Mutating a minibinder against ribonuclease P protein subunit p20

The target is ribonuclease P protein subunit p20 from Strongyloidea.

Target sequence: MGSVKSGRVDETGYQIKKRQPWRPTGTLDGRNHFYVTKKTSISSTMKRVEEILHNKENEIYIHGLGSSLNRAMVLALEVQKNFTDSISLNITTSTVNVTDDLFPLSDEFEMGIRNRPLSAIQIHICRVNV

Starting minibinder: SDEDDEDEDEDDIEDFLKDLPPEEKKRLRKLLKVSLKLVKELIKAASNAKSPEERQEALQKGFEKFLKALQKALEALDEEEEEKKKKKG

Predicted structure:
Amino acid sequence: MGSVKSGRVDETGYQIKKRQPWRPTGTLDGRNHFYVTKKTSISSTMKRVEEILHNKENEIYIHGLGSSLNRAMVLALEVQKNFTDSISLNITTSTVNVTDDLFPLSDEFEMGIRNRPLSAIQIHICRVNV
Amino acid sequence: SDEDDEDEDEDDIEDFLKDLPPEEKKRLRKLLKVSLKLVKELIKAASNAKSPEERQEALQKGFEKFLKALQKALEALDEEEEEKKKKKG
Repeated sequence: MGSVKSGRVDETGYQIKKRQPWRPTGTLDGRNHFYVTKKTSISSTMKRVEEILHNKENEIYIHGLGSSLNRAMVLALEVQKNFTDSISLNITTSTVNVTDDLFPLSDEFEMGIRNRPLSAIQIHICRVNV
Repeated sequence: SDEDDEDEDEDDIEDFLKDLPPEEKKRLRKLLKVSLKLVKELIKAASNAKSPEERQEALQKGFEKFLKALQKALEALDEEEEEKKKKKG
């Protein structure tokens, strides 16, 4: 029994495939939730945020995970800049355990699974002067 | 030892900043790179917490301070750009 170590185990000899740790919701409640990834465009995301906060709801949730934590924070700052002092920001952190599948590159090794923790952030933005 | 071993790829940065005016891209590119370094430092410091609850509290307080510090840095960059425009005019 070893301690759980953060980050990736060096798996020389394996192809590593990351399982998706969360999914965007497919419900109406998910429209004001923004899961920021490396594929997110801040320009298009800001258009969606502004549409929601101006026309549909008074709050949004911005989610970041691991390597995308900084993107989530930058997006939240851009929202705050566009709405100035008319919004509030509340930050919640958590740990999400993610799973990687290890596919061997040779017959000498067997398929495996790797678990590792990632930090997650939720930034709750709510309009205060509506 | 890193929680996530992915490096910041320039193509990923440019995808995030796609369709922004060049001055906004320049400003946000700096912010993204600085914030990544600081996030990694905060996560490393929080890893010394004695329980998951203490770690989450430390991260939350650190991110709140960090967000406020980045907001002030961003305001300072905007003010610096406005002063440069006045001097050129």

All structures and binding outcomes here are computer predictions, not measurements.

In the starting binder, Asp2 has no steady target contact, Asp4 brushes target Arg116 and Leu118, and Glu6 forms salt bridges with target Lys18 and Lys38 and a hydrogen bond with Ser67. What does D2L/D4K/E6A do? Predicted affinity decreases, so the starting design remains the reference. None of the new residues holds a target contact. Removing acidic side chains near a basic patch probably costs attraction, though no single mutation can be blamed.

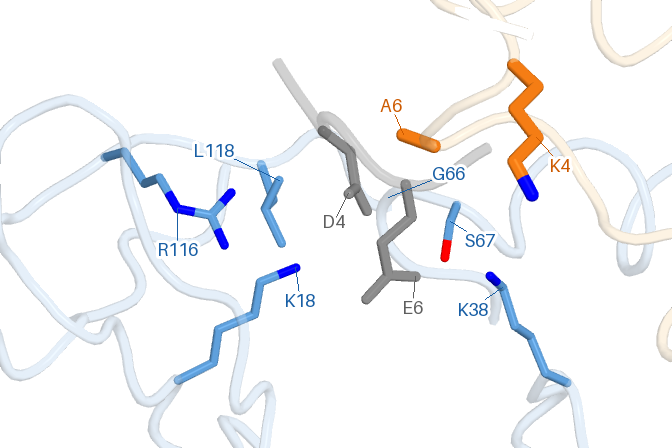
E6A and D4K near target Lys18, Lys38, Ser67 and Arg116, with old side chains gray, new ones orange and target residues blue. The close-ups each come from a single predicted structure, whose polar contacts are dashed; the description keeps to bonds found in a majority of the models.

Binder Asp5 grazes target Arg8, Asp15 grazes target Lys38, Thr40 and Ser41, and Phe63 packs against target Met73, Thr93 and Ile121. How does D5E/D15E/F63L fare? It is expected to enhance affinity and becomes the reference. Glu5 makes no steady contact, Glu15 reaches target Lys39, and Leu63 rests on target Ile91, Thr93 and Ile121. The longer acid may suit the lysine, or leucine may fit the hydrophobic strand surface better.

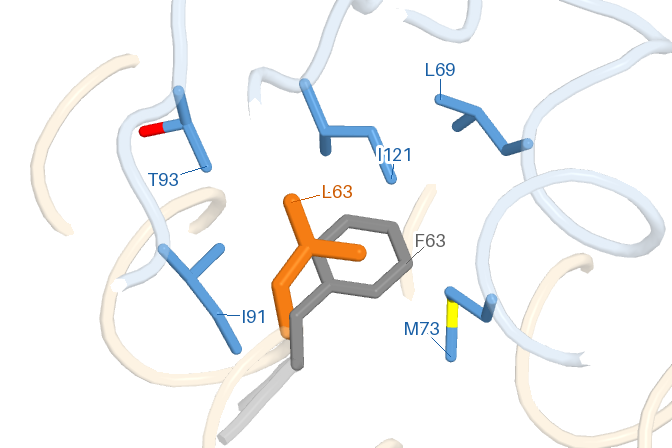
F63L beside target Met73, Ile91, Thr93 and Ile121.

What about L28V/L32I/R55K? Binder Leu28 lies on target Ile42 and Glu78, Leu32 on target Asn70, Arg71 and Val74, and Arg55 hydrogen-bonds to target Thr95 and Ser119. The mutant scores below the reference. Val28 and Lys55 hardly reach their partners, and Ile32 keeps only a backbone hydrogen bond to target Asn70. Even these conservative swaps seem to lose the necessary reach and shape.

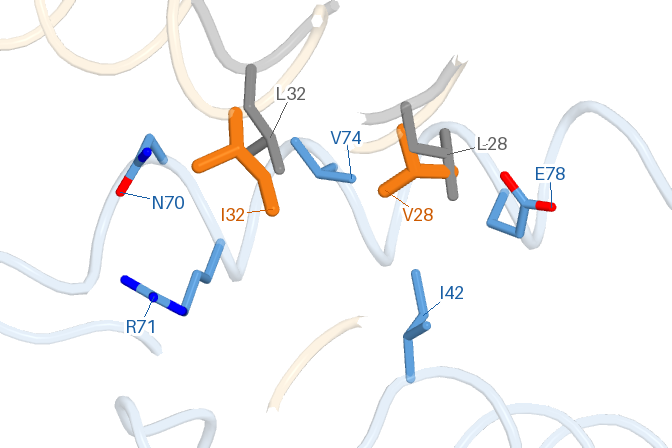
L32I and L28V with target Ile42, Asn70, Arg71, Val74 and Glu78.

Binder Leu31 sits against target Val74. What follows from L31F? Predicted affinity decreases sharply. Phe31 still touches that valine, but the binder shifts, and its Asp12, Glu15 and Lys18 lose their packing on the target loop from Lys38 to Ser41. The ring is probably too bulky here.

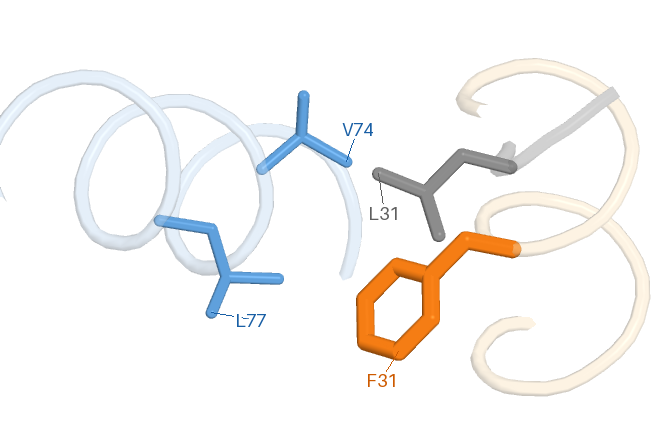
L31F near target Val74 and Leu77.

Binder Glu5 has no steady partner. Does reverting it with E5D matter? Predicted affinity is essentially unchanged, and the reference stays. Asp5 merely brushes target Arg8. This suggests that the earlier gain came from D15E, F63L or both.

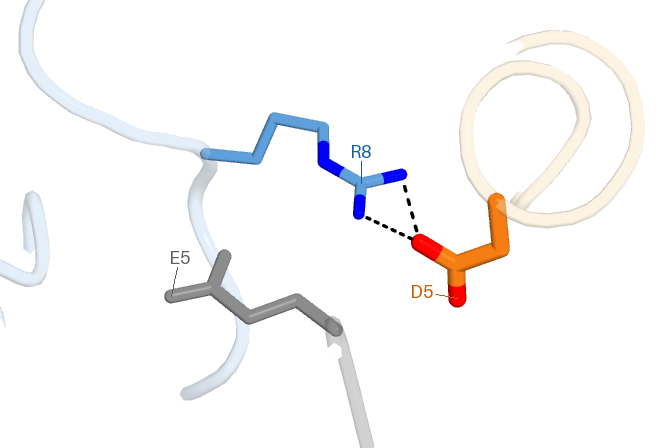
E5D near target Arg8, with the old binder overlaid on the new pose.

Binder Ser1 is free of the target, Leu59 packs on target Thr93 and Ser119, and Phe66 on target Met73. What is the effect of S1N/L59M/F66R? The predicted effect is negative. Asn1 stays free, Met59 makes only glancing contact, and Arg66 leaves the methionine. A charged residue at a hydrophobic contact is a plausible cause, although it is not tested alone.

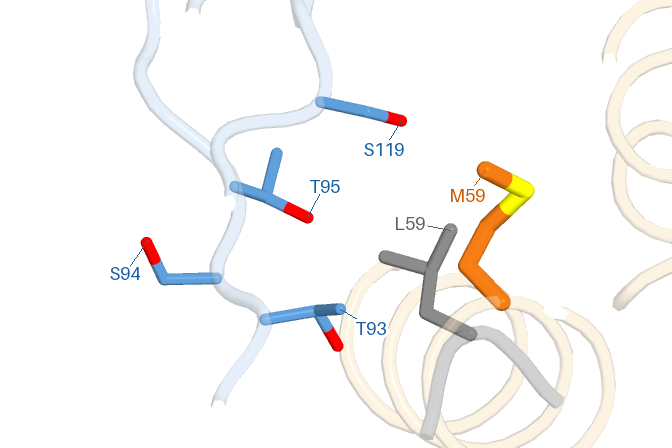
L59M beside target Thr93, Ser94, Thr95 and Ser119.

Binder Glu6 now pairs with target Lys18 and Arg116, Gln56 hydrogen-bonds to the side chain and backbone of target Thr93, and Leu59 rests on target Thr93 and Ser119. Where does E6A/Q56E/L59M land? It scores level with the reference, which is retained. Ala6 loses the salt bridges, Glu56 keeps the side-chain bond, and Met59 packs on target Thr93, Ser94 and Ser119. Glu6 appears dispensable here and Met59 tolerable, unless opposing effects cancel.

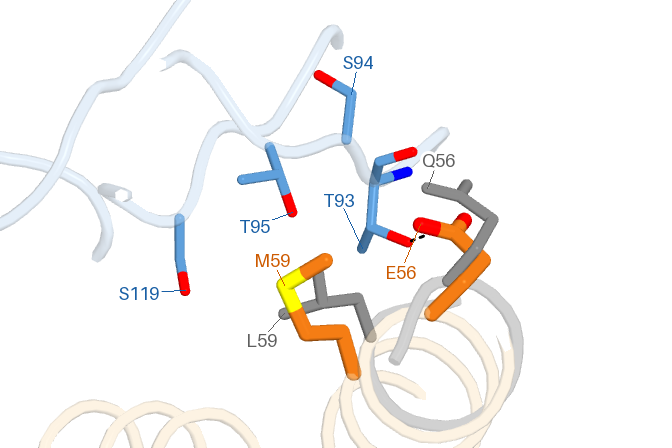
L59M and Q56E along target Thr93, Ser94, Thr95 and Ser119.

Binder Asp7 and Glu64 have no steady contacts, and Ala46 just reaches target Ser119. How does D7S/A46M/E64F compare? It is expected to reduce affinity. Ser7 stays free, Met46 packs on that serine, and Phe64 grazes target Ile91, while binder Val39 and Ile43 come off target Leu69. The added bulk may disturb existing packing.

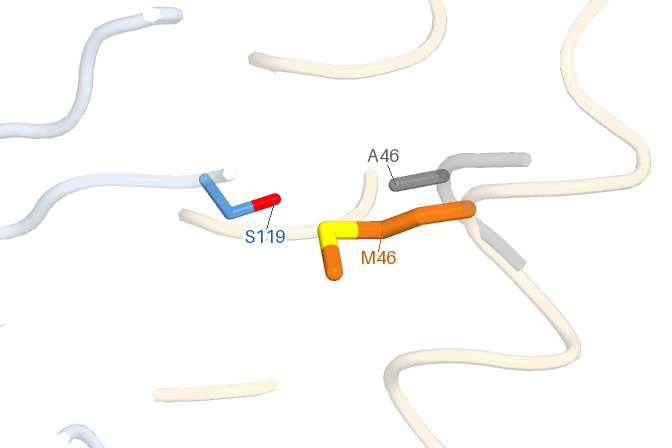
A46M next to target Ser119.

What happens with S1T/L17K/L31A, given that binder Ser1 is free, Leu17 brushes target Ile42 and Leu31 packs on target Val74? Predicted affinity decreases. Thr1 and Lys17 make no steady contact, and Ala31 still meets the valine. Reduced hydrophobic cover at position 17 or 31 could be responsible.

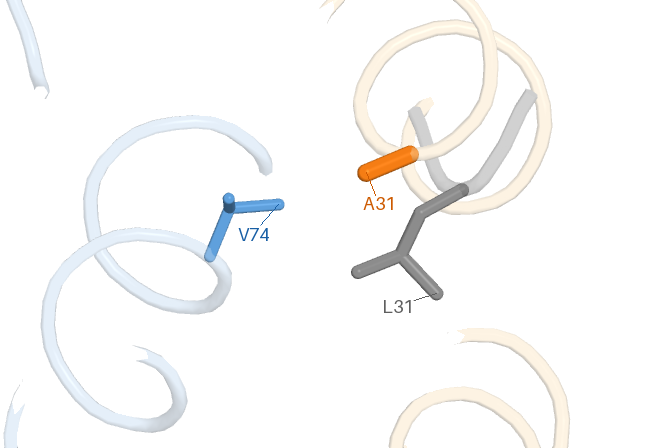
L31A against target Val74.

Binder Ser35 hydrogen-bonds to target Asn70. What does S35G bring? Predicted affinity increases, and this mutant becomes the reference. Gly35 only grazes the asparagine, but binder Glu8 now packs against it, and binder Arg55 gains contact with target Pro117. Glycine usually destabilizes a helix, so the room it frees around target Asn70 may be worth more than both that cost and the lost bond.

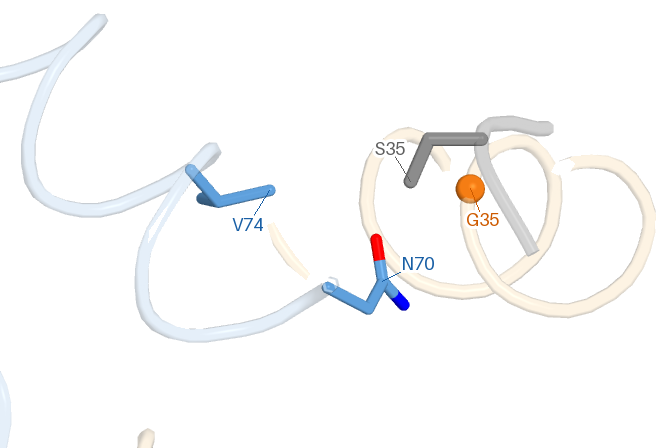
S35G beside target Asn70 and Val74.

Binder Asp7 lightly touches target Ser67. Does D7E make a difference? The predicted effect is neutral, and the mutation is not kept. Glu7 has the same charge and the same faint contact, so its extra length seems to add nothing.

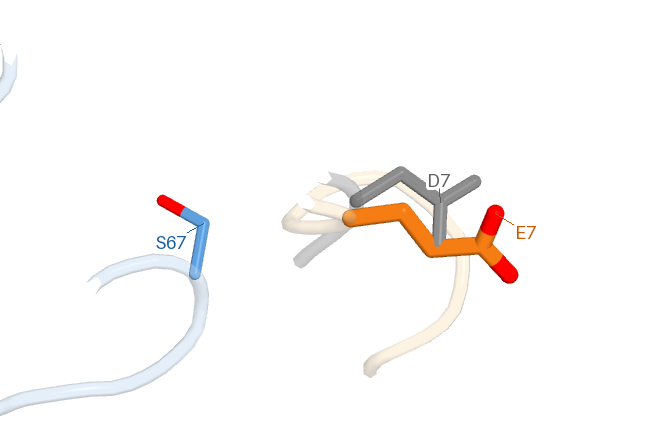
D7E near target Ser67.

Binder Asp19 brushes target Ser43, Leu67 packs on target Ile91, and Asp78 forms a salt bridge with target Lys81. How does D19G/L67F/D78L turn out? It scores far below the reference. The binder adopts a different pose, with Gly19 out of contact, Leu78 on target Thr84, and Phe67 among target Met73, Ala76, Leu77, Leu89 and Ile91. The broader hydrophobic contact apparently cannot offset the other changes, which include the lost salt bridge.

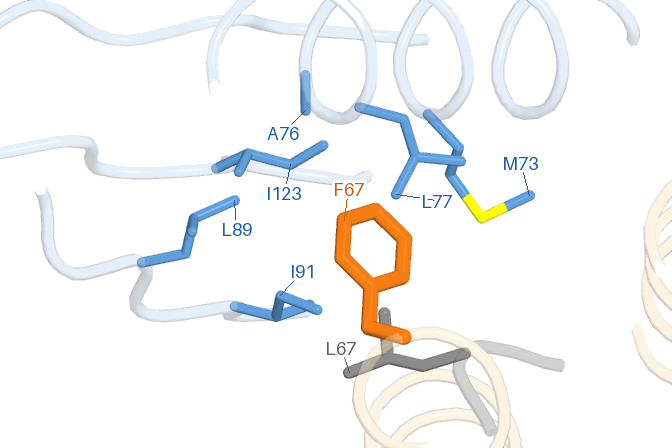
L67F among target Met73, Ala76, Leu77, Leu89 and Ile91.

Binder Glu15 lies against target Lys39. What comes of E15K? Predicted affinity decreases steeply, and the binder can no longer be placed with confidence. A positive charge beside target Lys38 and Lys39 probably turns attraction into repulsion.

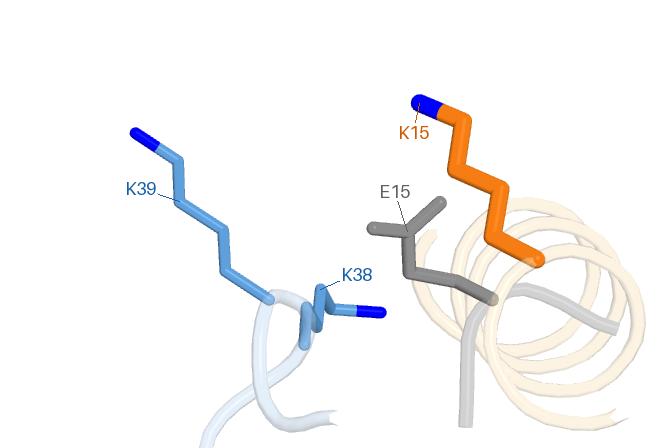
E15K near target Lys38 and Lys39, overlaid on the earlier design's pose.

Binder Phe66 packs on target Met73. What does F66M change? The mutant scores about the same as the reference and is not adopted. Met66 touches target Asn70 as well as Met73, and binder Leu67 gains packing while Leu63 loses target Ile91. A hydrophobic side chain seems sufficient here, with or without a ring.

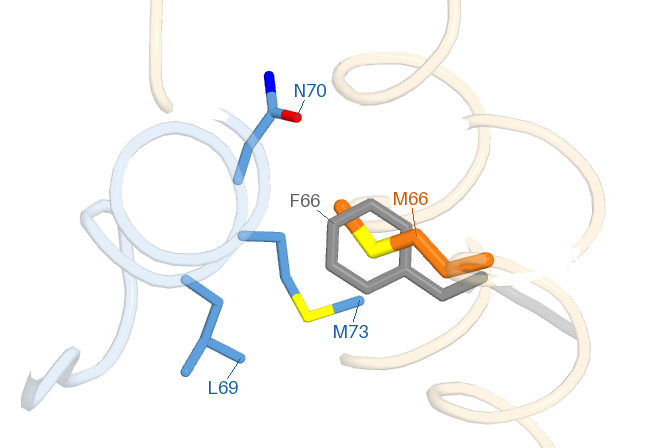
F66M with target Leu69, Asn70 and Met73.

And D7E/F66M/K85E, where binder Asp7 grazes target Ser67, Phe66 meets target Met73 and Lys85 has no partner? Predicted affinity holds steady, leaving the reference in place. Glu7 and Met66 behave as they do singly, and Glu85 stays clear of the target, which probably explains why that charge reversal is tolerated.

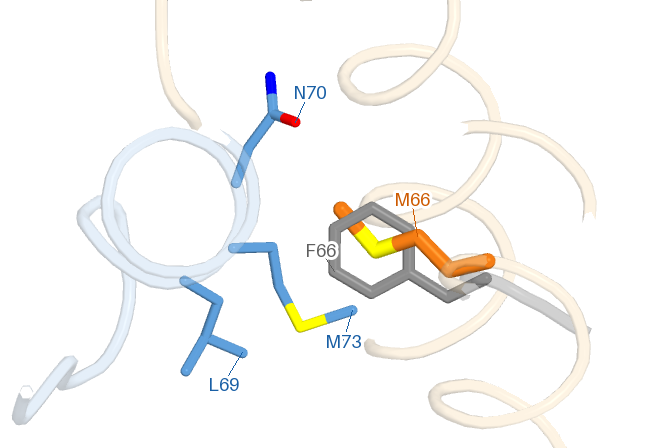
F66M in the combined mutant, beside target Leu69, Asn70 and Met73.

Binder Glu23 makes no steady contact, Leu67 rests on target Ile91, and Asp78 pairs with target Lys81. What is the result of E23M/L67F/D78L? The predicted effect is strongly negative. Met23 stays free, Phe67 fills the same hydrophobic patch as before, and Leu78 only skims target Lys81 and Thr84. The pose shifts, and binder Glu8 loses its hold on target Asn70 and Arg71. Suspicion falls on the recurring L67F/D78L pair, whose effects cannot be separated.

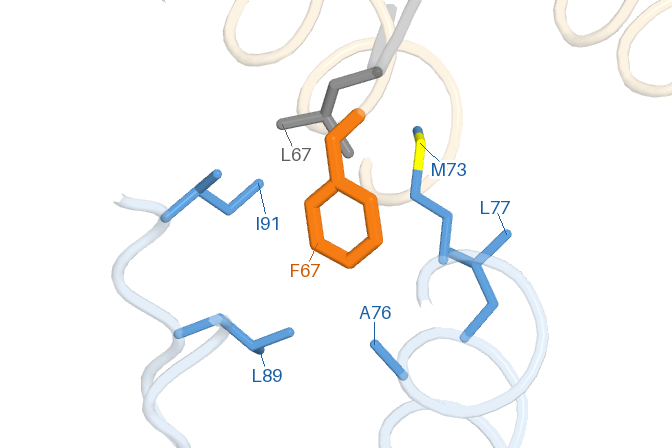
L67F surrounded by target Met73, Ala76, Leu77, Leu89 and Ile91.

Binder Gly35 makes light contact with target Asn70. How does G35R fare? It is expected to reduce affinity greatly, and no reliable pose emerges. With glycine favored over serine and arginine so strongly disfavored, space against the target helix is probably tight.

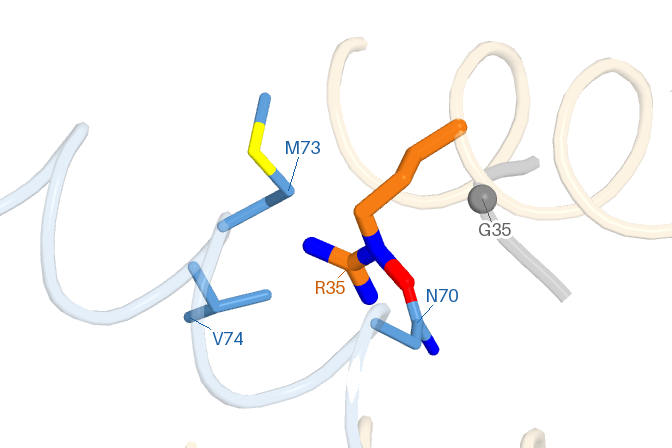
G35R near target Asn70, Met73 and Val74.

Binder Asp19 grazes target Ser43, Leu63 packs on target Ile91 and Thr93, and Asp78 pairs with target Lys81. What does D19S/L63M/D78V do? Predicted affinity decreases markedly. The placement is too uncertain for contacts to be read. Losing either aspartate or reshaping position 63 could contribute.

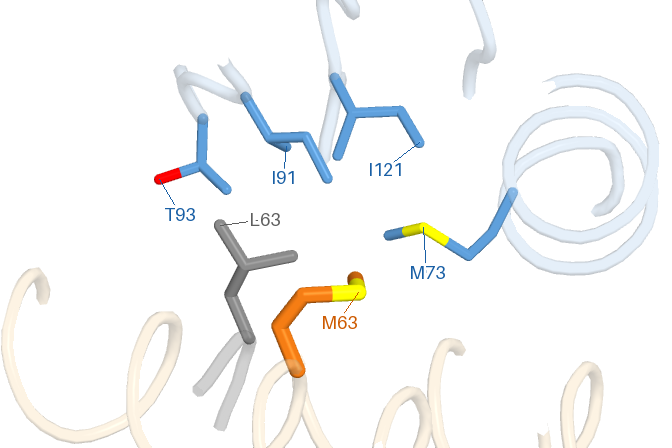
L63M near target Met73, Ile91, Thr93 and Ile121, overlaid on the earlier design's pose.

Binder Asp19, in a loop, only brushes target Ser43. What happens with D19G alone? The mutant scores far below the reference. Gly19 has no steady contact, the pose shifts, and binder Glu8 comes away from target Asn70 and Arg71. The aspartate's faint contact does not explain so large an effect, but it may help shape the loop between the first two helices. This mutation could therefore account for much of the loss with D19G/L67F/D78L.

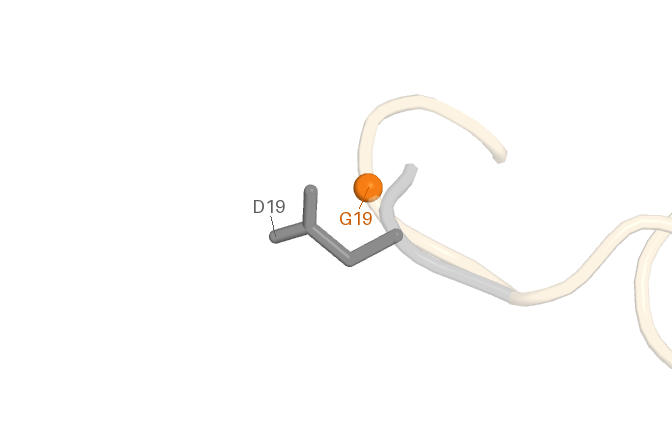
D19G with the old binder overlaid on the new pose and no target residue near enough to draw.

The best design overall carries D5E/D15E/S35G/F63L. It scores above the starting binder and has a confidently predicted interface.

Final sequence: SDEDEEDEDEDDIEEFLKDLPPEEKKRLRKLLKVGLKLVKELIKAASNAKSPEERQEALQKGLEKFLKALQKALEALDEEEEEKKKKKG

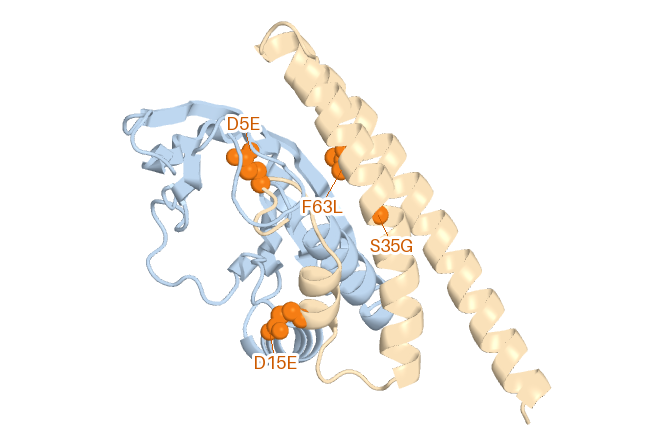
The final complex, with the target pale blue, the binder pale orange and side chains that differ from the start as orange spheres.

For this target, the predictions favor a close hydrophobic fit bordered by acidic residues. Binder Phe16 and Leu20 cover target Ile42, while Leu31 and Leu32 lie on target Val74. Binder Leu63 and Leu67 meet target Ile91, and phenylalanine or methionine at position 66 covers target Met73. Glycine is the preferred residue tried at binder position 35, facing target Asn70.

Around these contacts, the favored design pairs binder Glu8 with target Arg71, Asp12 with Lys38, Glu15 with Lys39 and Asp78 with Lys81, and uses binder Arg55 to hydrogen-bond to target Thr95 and Ser119. It also keeps binder Asp19, despite its marginal contact. The predictions argue most clearly against lysine at binder position 15, glycine at 19, phenylalanine at 31 and arginine at 35, and also against combining L67F with D78L.